Side-chain changes in an antibody Fv modelled against a bacterial serine hydrolase

The target was a bacterial serine hydrolase family protein, with the sequence: MYLTRRIFLIHGWGGSPKNDWFPWAKEELSKSGFDVIVPEMPETNHPKIGLWTNKLKMVVGKPKRDDIFVGHSVGCQAILRYLETISDNVDKVVLIAPWWYLTLDKNEEQSDADPWLKADVDFDKVKSKANKFIAVFSDDDLYVPLQENGEFFKEKINPEILVENKMGHFTESDGVNKIPFLTKLVKQSFN

The starting antibody Fv, numbered sequentially along each chain, was: VH: EVQLVQSGAEVKKPGESLRISCKGSGYTSTKYYIEWVRQMPGKGLEWMGDIKLLNSYTTYSPSFQGHVTISADKSISTAYLQWSSLKASDTAMYYCARADIGEPSQAEYWGQGTLVTVSS VL: DIVMTQTPLSLPVTPGEPASISCKSSQSKNGIPTTFNQLTWYLQKPGQSPQLLIYWVDDRFSGVPDRFSGSGSGTDFTLKISRVEAEDVGVYYCQNSQGRPLTFGQGTKLEIK

Predicted starting complex, target first:
Amino acid sequence: MYLTRRIFLIHGWGGSPKNDWFPWAKEELSKSGFDVIVPEMPETNHPKIGLWTNKLKMVVGKPKRDDIFVGHSVGCQAILRYLETISDNVDKVVLIAPWWYLTLDKNEEQSDADPWLKADVDFDKVKSKANKFIAVFSDDDLYVPLQENGEFFKEKINPEILVENKMGHFTESDGVNKIPFLTKLVKQSFN
Amino acid sequence: EVQLVQSGAEVKKPGESLRISCKGSGYTSTKYYIEWVRQMPGKGLEWMGDIKLLNSYTTYSPSFQGHVTISADKSISTAYLQWSSLKASDTAMYYCARADIGEPSQAEYWGQGTLVTVSS
Amino acid sequence: DIVMTQTPLSLPVTPGEPASISCKSSQSKNGIPTTFNQLTWYLQKPGQSPQLLIYWVDDRFSGVPDRFSGSGSGTDFTLKISRVEAEDVGVYYCQNSQGRPLTFGQGTKLEIK
Repeated sequence: MYLTRRIFLIHGWGGSPKNDWFPWAKEELSKSGFDVIVPEMPETNHPKIGLWTNKLKMVVGKPKRDDIFVGHSVGCQAILRYLETISDNVDKVVLIAPWWYLTLDKNEEQSDADPWLKADVDFDKVKSKANKFIAVFSDDDLYVPLQENGEFFKEKINPEILVENKMGHFTESDGVNKIPFLTKLVKQSFN
Repeated sequence: EVQLVQSGAEVKKPGESLRISCKGSGYTSTKYYIEWVRQMPGKGLEWMGDIKLLNSYTTYSPSFQGHVTISADKSISTAYLQWSSLKASDTAMYYCARADIGEPSQAEYWGQGTLVTVSS
Repeated sequence: DIVMTQTPLSLPVTPGEPASISCKSSQSKNGIPTTFNQLTWYLQKPGQSPQLLIYWVDDRFSGVPDRFSGSGSGTDFTLKISRVEAEDVGVYYCQNSQGRPLTFGQGTKLEIK
């Protein structure tokens, strides 16, 4: 019996299912036979930990051992904080531009970011909830310092780390409307 | 069809300035990088740096930082490599190459090369 | 910076025989241990600009014959030619394509002996 595997794509700050690379990813991964779910996260311009983790709980329902999660920016944190709350395990988590250190150039952005930067997560518990973690950074991301975040995630969850070049913050405004390597990362788990 | 056409060969003396160009055609997007690669006579390829046409974000190899300037005029799909004061050791072939954003980020299209000769 | 070390630097081959080129990357200079998955191979034929052969370690670029294959993981990568043909003569370069600086290996000159 073959069940369609689910992929949850969680957009970032100020994002939606209709911008950046999310439309491309939904189309390409659906062609590969996945059930691709791209929820519209609440209050995307002022993201709140509680609202985003609760949205994930509602959308995922009962987590499945073969579920796949792909997050972008703050969406990565939402996934990790969601995983802390579940008892079942999932398969793979792909974190695109994840952060625990953030370079911001506006005071209002800092006040929205502070709860995400300061609220703790039990990373040992999170690490136990997925078979594989992959973290992807870009060498020209002006928001996510590579050194600090790479070292942080290596220590906390020891993911497979990929460093891309020329992808900025993986946004439409940086020229990114598709991420072809994502297809490769998602599919590798079937051998 | 995407093409990169570089400016012609240059013969210069030490201390002179120089700007060479790389003009793209067959595309209208600015969602790509132009990379500059040096090949000294009889030697291998050396990545010098790149520029993102969309916003002119420029990165240099540490070996070339402060020695060359990479710039672009996206209105004419052209990238530039510039020296304020050439040295004899700058004698080399210089290639430009294009790497698209959101594709596999490697140089798919290459210019024909610009030979720069610096001698007294 | 990531250093790419190719071996051998000179590779004389009899036509029809296989060839193998090794490319080894250094550790990340940022101190972050990374999985190195974006390795690129180029061929520069005599008197020509470089041309793309393999990207993402093992994906052949359009039009590249299937006698070319890439493999590897971590810091160790290999380009193989199952049966060398005369048109394969040139210098082969690996390149770190995963993070800046996008350093090249020293090159491997493939020659017909």

All structures and binding effects described here came from computation rather than measurement.

The first variant was light Leu102Phe, in CDR-L3, where the leucine had grazed target Asn165 and Lys166. Its predicted effect on binding, judged against the starting design, was a reduction. The complex could not be modelled reliably, so no contacts explain the result, although the ring may have been too bulky. Leucine was kept.

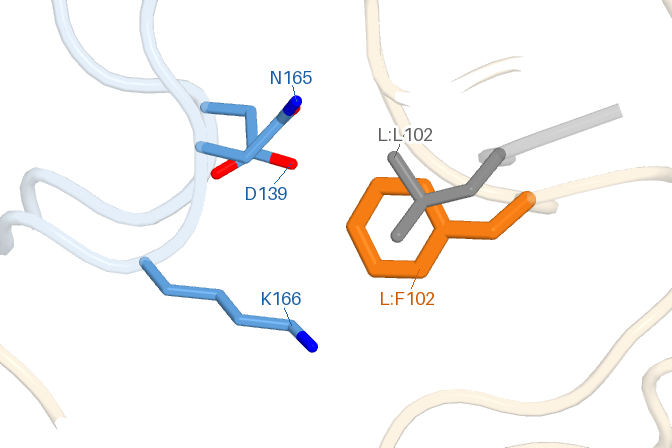
Light Leu102Phe near target Asp139, Asn165 and Lys166, with the old side chain gray, the new one orange and target residues blue. Here and below, any dashes link polar atoms that lie close in one sampled model; some don't hold up in repeat predictions, and the text doesn't count them.

Heavy Gly102Asn altered a CDR-H3 glycine that lay in faint contact with target Met167 and Lys178 to Pro180. Compared with the starting design, the computed outcome was strongly positive for binding. The asparagine hydrogen-bonded to target Asn177 and to the backbone of Asn177 and Lys178, while resting against Lys178. Elsewhere, heavy Asp50 gained a salt bridge with target Lys166. A short amide can both donate and accept hydrogen bonds, which probably suited the exposed backbone of this target loop. The variant became the best design so far.

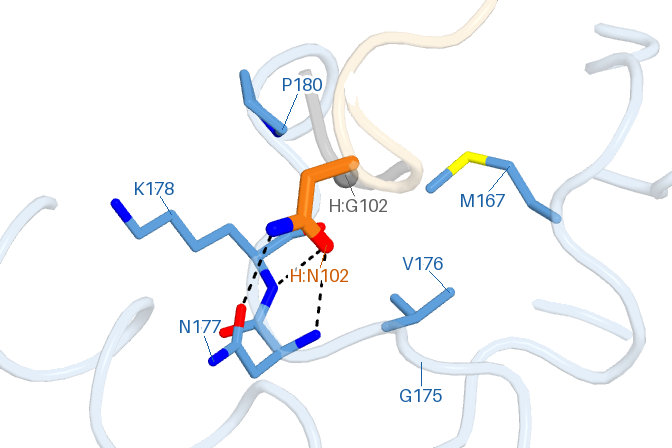
Heavy Gly102Asn beside target Met167, Gly175 to Lys178 and Pro180.

Heavy Tyr33Ile replaced a CDR-H1 tyrosine that lay against target Lys166 and hydrogen-bonded to its backbone. With this change introduced, predicted affinity rose. Isoleucine kept the nonpolar contact, while heavy Lys52 took over the backbone hydrogen bond and formed a salt bridge with target Asp140, although heavy Glu35 lost its own with Lys166. The smaller side chain may have made room for Lys52 while still covering the hydrocarbon stem of the target lysine. The change was carried forward.

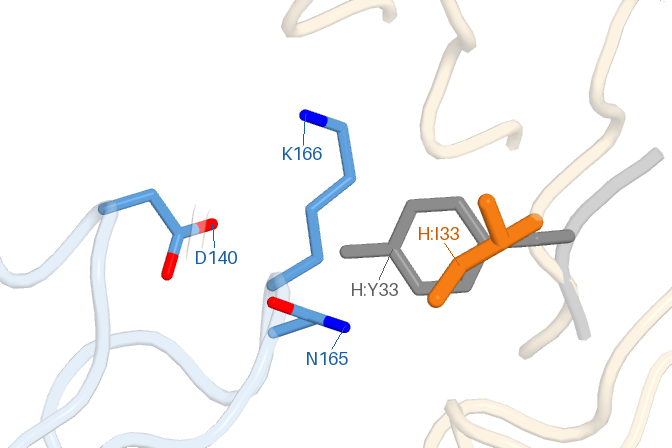
Heavy Tyr33Ile with target Asp140, Asn165 and Lys166.

Light Gly31Lys added a long, positive side chain at a CDR-L1 position with no consistent target contact. For this variant, modelled affinity held steady. The lysine reached target Glu151 but formed no salt bridge, and such a flexible, probably water-exposed contact may be worth little. It was not retained.

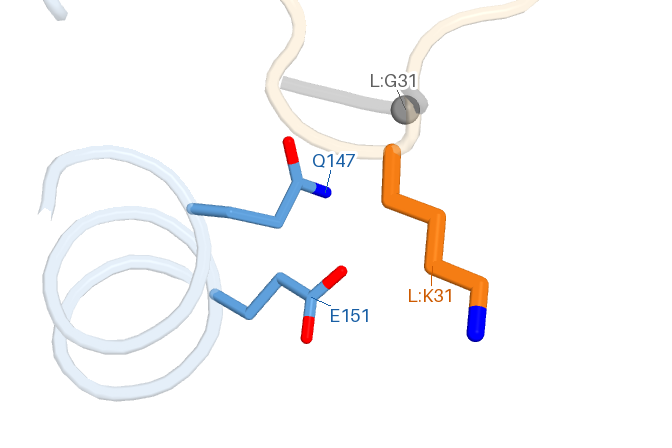
Light Gly31Lys near target Gln147 and Glu151.

Light Asp58Leu/Ser97Leu changed a CDR-L2 aspartate that brushed target Lys184 and a CDR-L3 serine whose backbone hydrogen-bonded to target Asn165. The predicted effect, judged against the best design so far, was neutral. Leu58 made no lasting contact, whereas Leu97 preserved the hydrogen bond, as a main-chain interaction allows. Neither leucine found a new nonpolar partner, which may explain the result, and both were dropped.

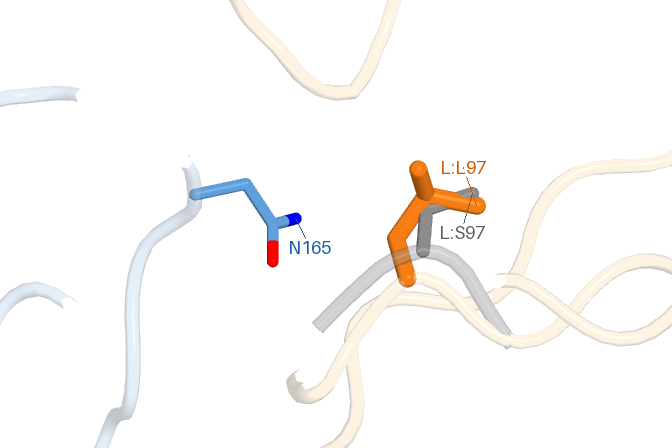
Light Ser97Leu beside target Asn165.

Heavy Ser29Phe was paired with light Arg100Gly. The CDR-H1 serine had no regular contact with the target, while the CDR-L3 arginine lay against target Asp139, forming a salt bridge and a hydrogen bond to its backbone. The computed outcome was positive for binding. Phe29 also stayed clear of the target, and Gly100 hydrogen-bonded to Asp139 through its own backbone. The salt bridge thus appeared dispensable. Glycine might have relaxed its loop, or phenylalanine might have steadied CDR-H1, but neither was tested alone. Both entered the best design so far.

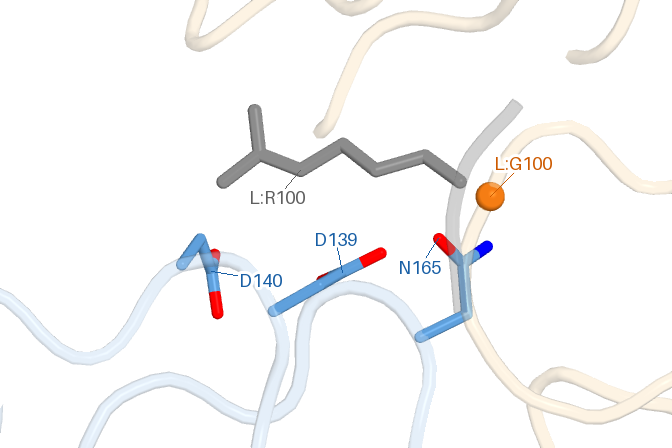
Light Arg100Gly with target Asp139, Asp140 and Asn165.

Light Gly31Lys/Ile32Phe enlarged neighboring CDR-L1 residues, of which the glycine skimmed target Gln147 and the isoleucine rested on Leu146 and Gln147. With the pair introduced, predicted affinity was essentially unchanged. Lys31 touched Glu151 and made a backbone hydrogen bond to Gln147, and Phe32 spread along the target helix to Lys154 and across to Ile161 and Val163. Light Thr35, however, lost its hydrogen bond to target Glu160. The broader contact brought no evident net gain, and the pair was set aside.

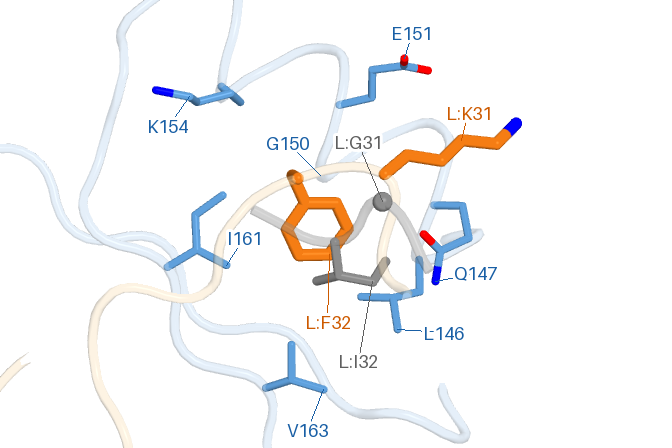
Light Gly31Lys/Ile32Phe with target Leu146, Gln147, Gly150, Glu151, Lys154, Ile161 and Val163.

Light Gly31Lys was then examined alone in the current design, where the glycine only skimmed target Gln147. Modelled affinity held steady. The lysine was just as marginal in its contact with Gln147, consistent with a position at the rim of the interface, and glycine remained.

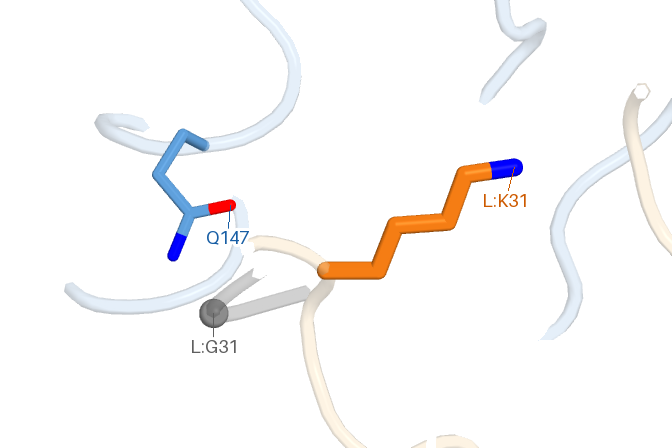
Light Gly31Lys near target Gln147, with the old binder laid onto the new pose.

Heavy Ile33Phe was combined with light Gly99Leu. The isoleucine lay against target Lys166, and the CDR-L3 glycine formed a backbone-to-backbone hydrogen bond with Val163 in a target strand. The predicted effect on binding was a large reduction. Phe33 still touched Lys166, but heavy Lys52 lost its hold on that residue and heavy Asp50 its hydrogen bond to target Asn165. Leu99 met Val163 without the backbone bond. Either larger side chain could have crowded the site, and this variant could not distinguish them. Neither was kept.

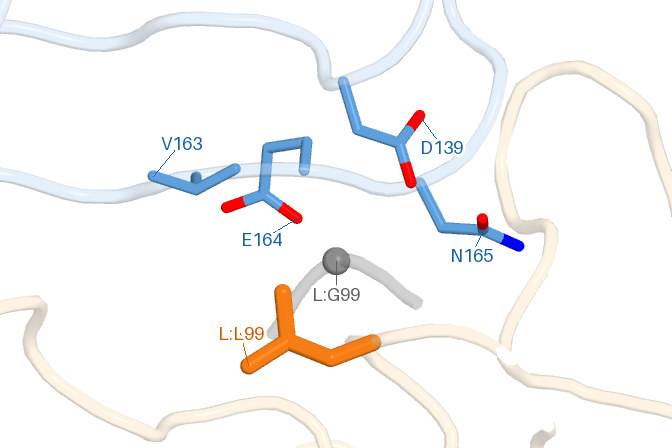
Light Gly99Leu with target Asp139, Val163, Glu164 and Asn165.

Light Ile32Phe was tested singly, replacing the isoleucine that rested on target Leu146 and Gln147. Against the best design so far, the computed outcome was flat. The ring kept those contacts and extended to Gly150, Lys154 and Ile161. Isoleucine perhaps already covered the useful part of this partly polar surface, and it stayed.

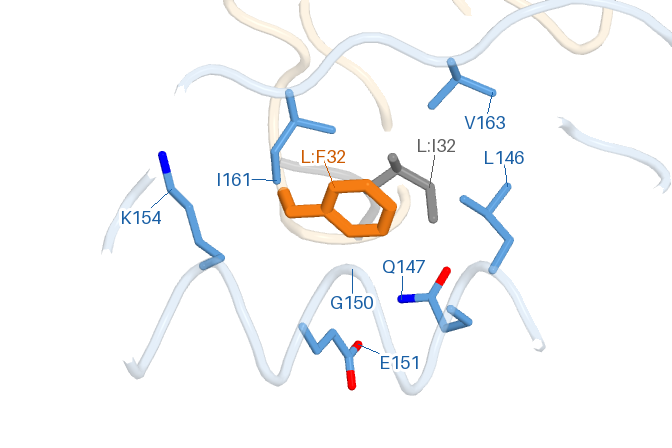
Light Ile32Phe against the target helix from Leu146 to Lys154, with Ile161 and Val163.

Light Gly99Leu was next made by itself, at the glycine whose backbone paired with target Val163. With it introduced, predicted affinity fell sharply. A nonpolar contact with Val163 replaced the backbone bond, light Thr35 lost hydrogen bonds to target Glu160 and Ile161, and heavy Asp50 lost its bond to Asn165. Glycine probably allowed a close approach to the strand that leucine obstructed. This change alone could account for the loss seen when it accompanied heavy Ile33Phe, and it was discarded.

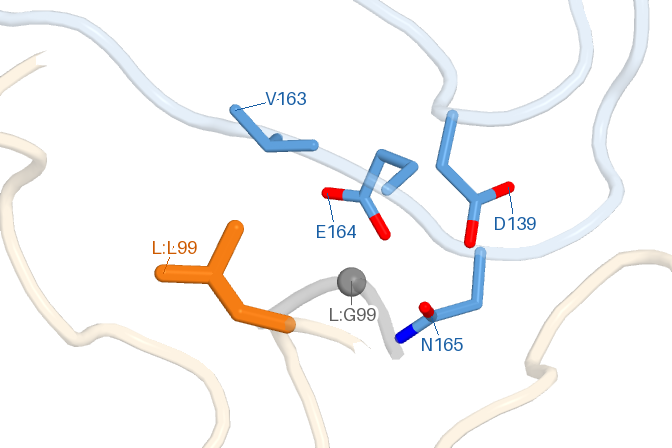
Light Gly99Leu, made alone, beside target Asp139 and Val163 to Asn165.

Light Asn30Leu replaced a CDR-L1 asparagine at the fringe of target Gln147. For this variant, modelled affinity stayed about level. Leucine settled on Leu146 and Gln147, but light Ile32 left those same residues, and light Thr35 lost its backbone pairing with target Ile161. One hydrophobic side chain seemed merely to displace another, and the change was not adopted.

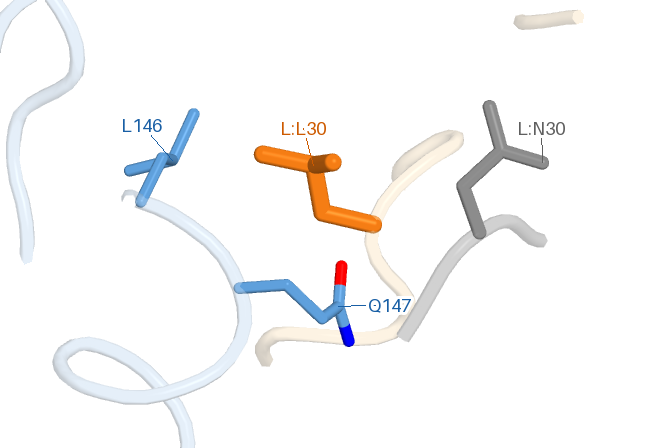
Light Asn30Leu with target Leu146 and Gln147.

Heavy Ala99Arg was joined with light Gln38Asn. The CDR-H3 alanine had no stable target contact, and the CDR-L1 glutamine touched target Leu162. The predicted effect was neutral. Neither new residue engaged the target, and heavy Asp50 lost its hydrogen bond to target Asn165, suggesting that neither this bond nor the glutamine contact was essential. The best design so far was unchanged.

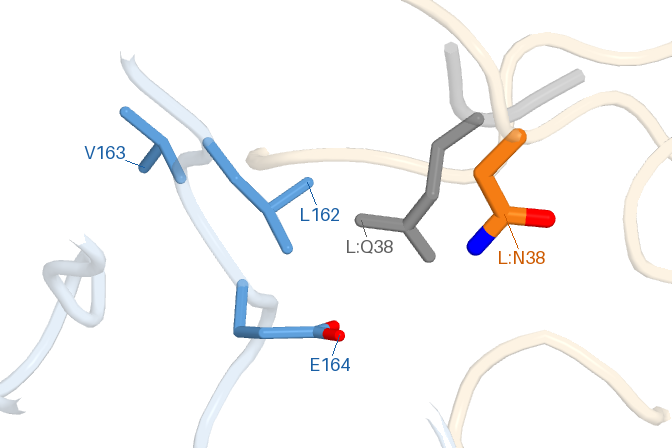
Light Gln38Asn near target Leu162, Val163 and Glu164.

Heavy Glu103Asp with light Gly99Leu shortened a CDR-H3 glutamate lying on target Pro180 and replaced the glycine paired with target Val163. The computed outcome was strongly negative for binding. Asp103 only grazed Pro180, and Leu99 again touched Val163 without the backbone bond, while light Thr35 lost a hydrogen bond to target Ile161. Since leucine alone had caused a large predicted loss, the aspartate's contribution remained unknown. Both were dropped.

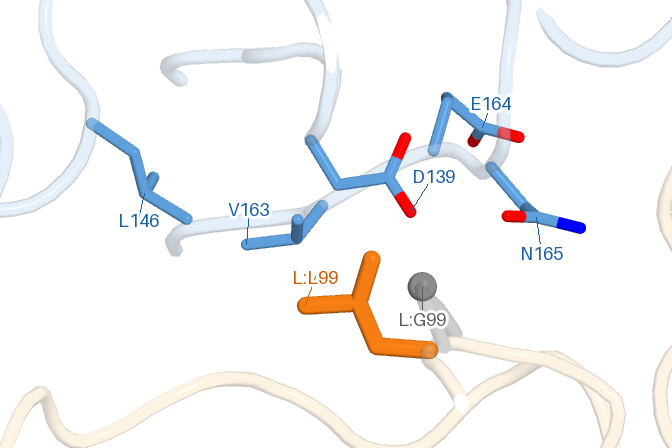
Light Gly99Leu with target Asp139, Leu146 and Val163 to Asn165.

Light Gly31Lys/Gly99Leu replaced both the glycine near target Gln147 and the one bonded to target Val163. With these changes, predicted affinity fell. Lys31 brushed Gln147, Glu151 and Lys154, while Leu99 had no persistent target contact, so the backbone pairing was again absent. The decline was milder than with leucine alone, for reasons the contacts did not reveal. Neither change was carried forward.

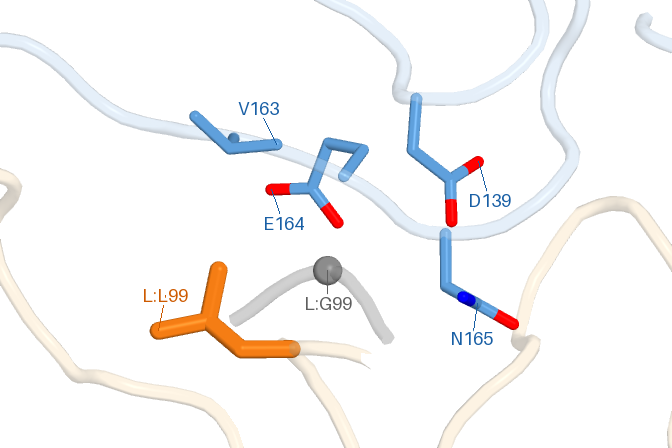
Light Gly99Leu near target Asp139, Val163, Glu164 and Asn165.

Heavy Asn102His exchanged the amide that hydrogen-bonded to target Asn177 and the backbone of Asn177 and Lys178. For this variant, modelled affinity declined steeply. Histidine still bonded to Asn177 and touched Val176, Lys178 and Pro180, but traded the backbone bond at Lys178 for one at Gly175. Heavy Pro104 also lost contact with target Met167. The larger, rigid ring may have shifted CDR-H3, suggesting that size and geometry mattered as well as polarity. Asparagine was retained.

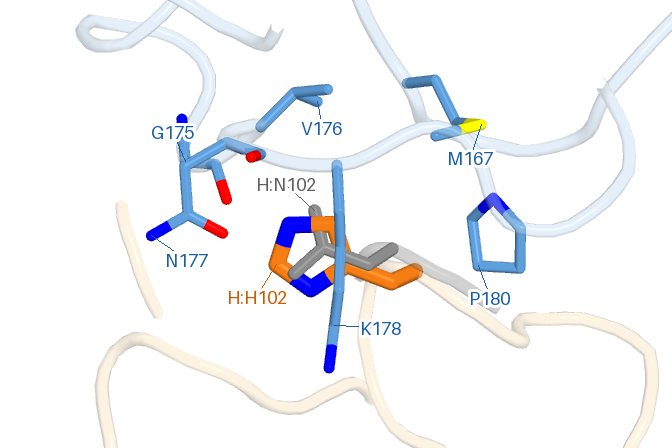
Heavy Asn102His with target Met167, Gly175 to Lys178 and Pro180.

Heavy Asp50Trp/Asn102Leu replaced the CDR-H2 aspartate, which formed a salt bridge with target Lys166 and a hydrogen bond to Asn165, along with the asparagine bonded to target Asn177 and Lys178. The predicted effect on binding was a large reduction, and no dependable model of the complex emerged. Tryptophan lacks the charge and leucine the hydrogen-bonding groups that those interactions required, but the loss could not be assigned to either. Neither was kept.

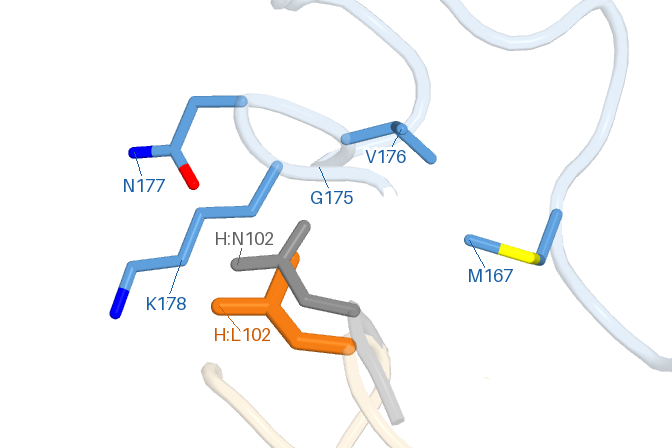
Heavy Asn102Leu near target Met167 and Gly175 to Lys178.

The best design overall carried heavy Ser29Phe/Tyr33Ile/Gly102Asn and light Arg100Gly. It was predicted to bind far better than the starting design, with a confidently modelled interface, and its sequence was: VH: EVQLVQSGAEVKKPGESLRISCKGSGYTFTKYIIEWVRQMPGKGLEWMGDIKLLNSYTTYSPSFQGHVTISADKSISTAYLQWSSLKASDTAMYYCARADINEPSQAEYWGQGTLVTVSS VL: DIVMTQTPLSLPVTPGEPASISCKSSQSKNGIPTTFNQLTWYLQKPGQSPQLLIYWVDDRFSGVPDRFSGSGSGTDFTLKISRVEAEDVGVYYCQNSQGGPLTFGQGTKLEIK

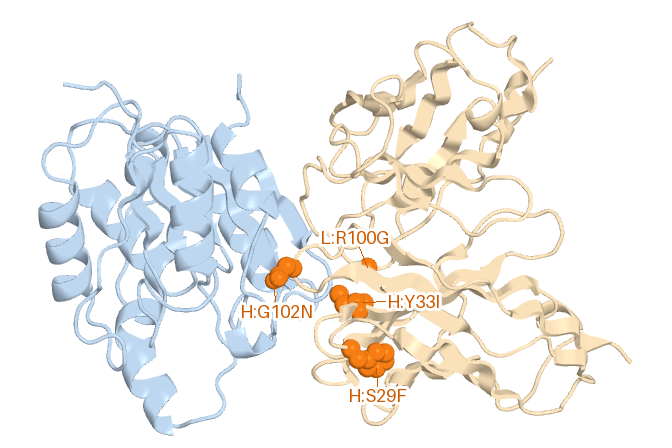
The final complex, with the target pale blue, the binder pale orange and side chains that differ from the start shown as orange spheres.

The predictions favored a binder that met this target's exposed backbone closely. At heavy 102 they favored the compact amide of asparagine, bonding to target Asn177 and Lys178, over glycine or histidine. At light 99 they favored glycine, whose backbone paired with target Val163 while light Thr35 paired with Ile161 on the same strand. Around target Lys166 they favored isoleucine over tyrosine at heavy 33, with heavy Asp50 supplying a countercharge and heavy Lys52 binding the backbone. Light Trp56 against target Phe181 and Lys184, with light Asp58 and Asp59 bridging to that lysine, completed the modelled site, although none was tested singly. Light Gly100 was favored beside target Asp139, but only as tested together with heavy Phe29.

The predictions argued against leucine at light 99, phenylalanine at light 102, histidine at heavy 102, and replacing heavy Asp50 and Asn102 together with hydrophobic residues. Added bulk or charge at light 30 to 32 was tolerated but brought no computed gain, even where it covered more of the target.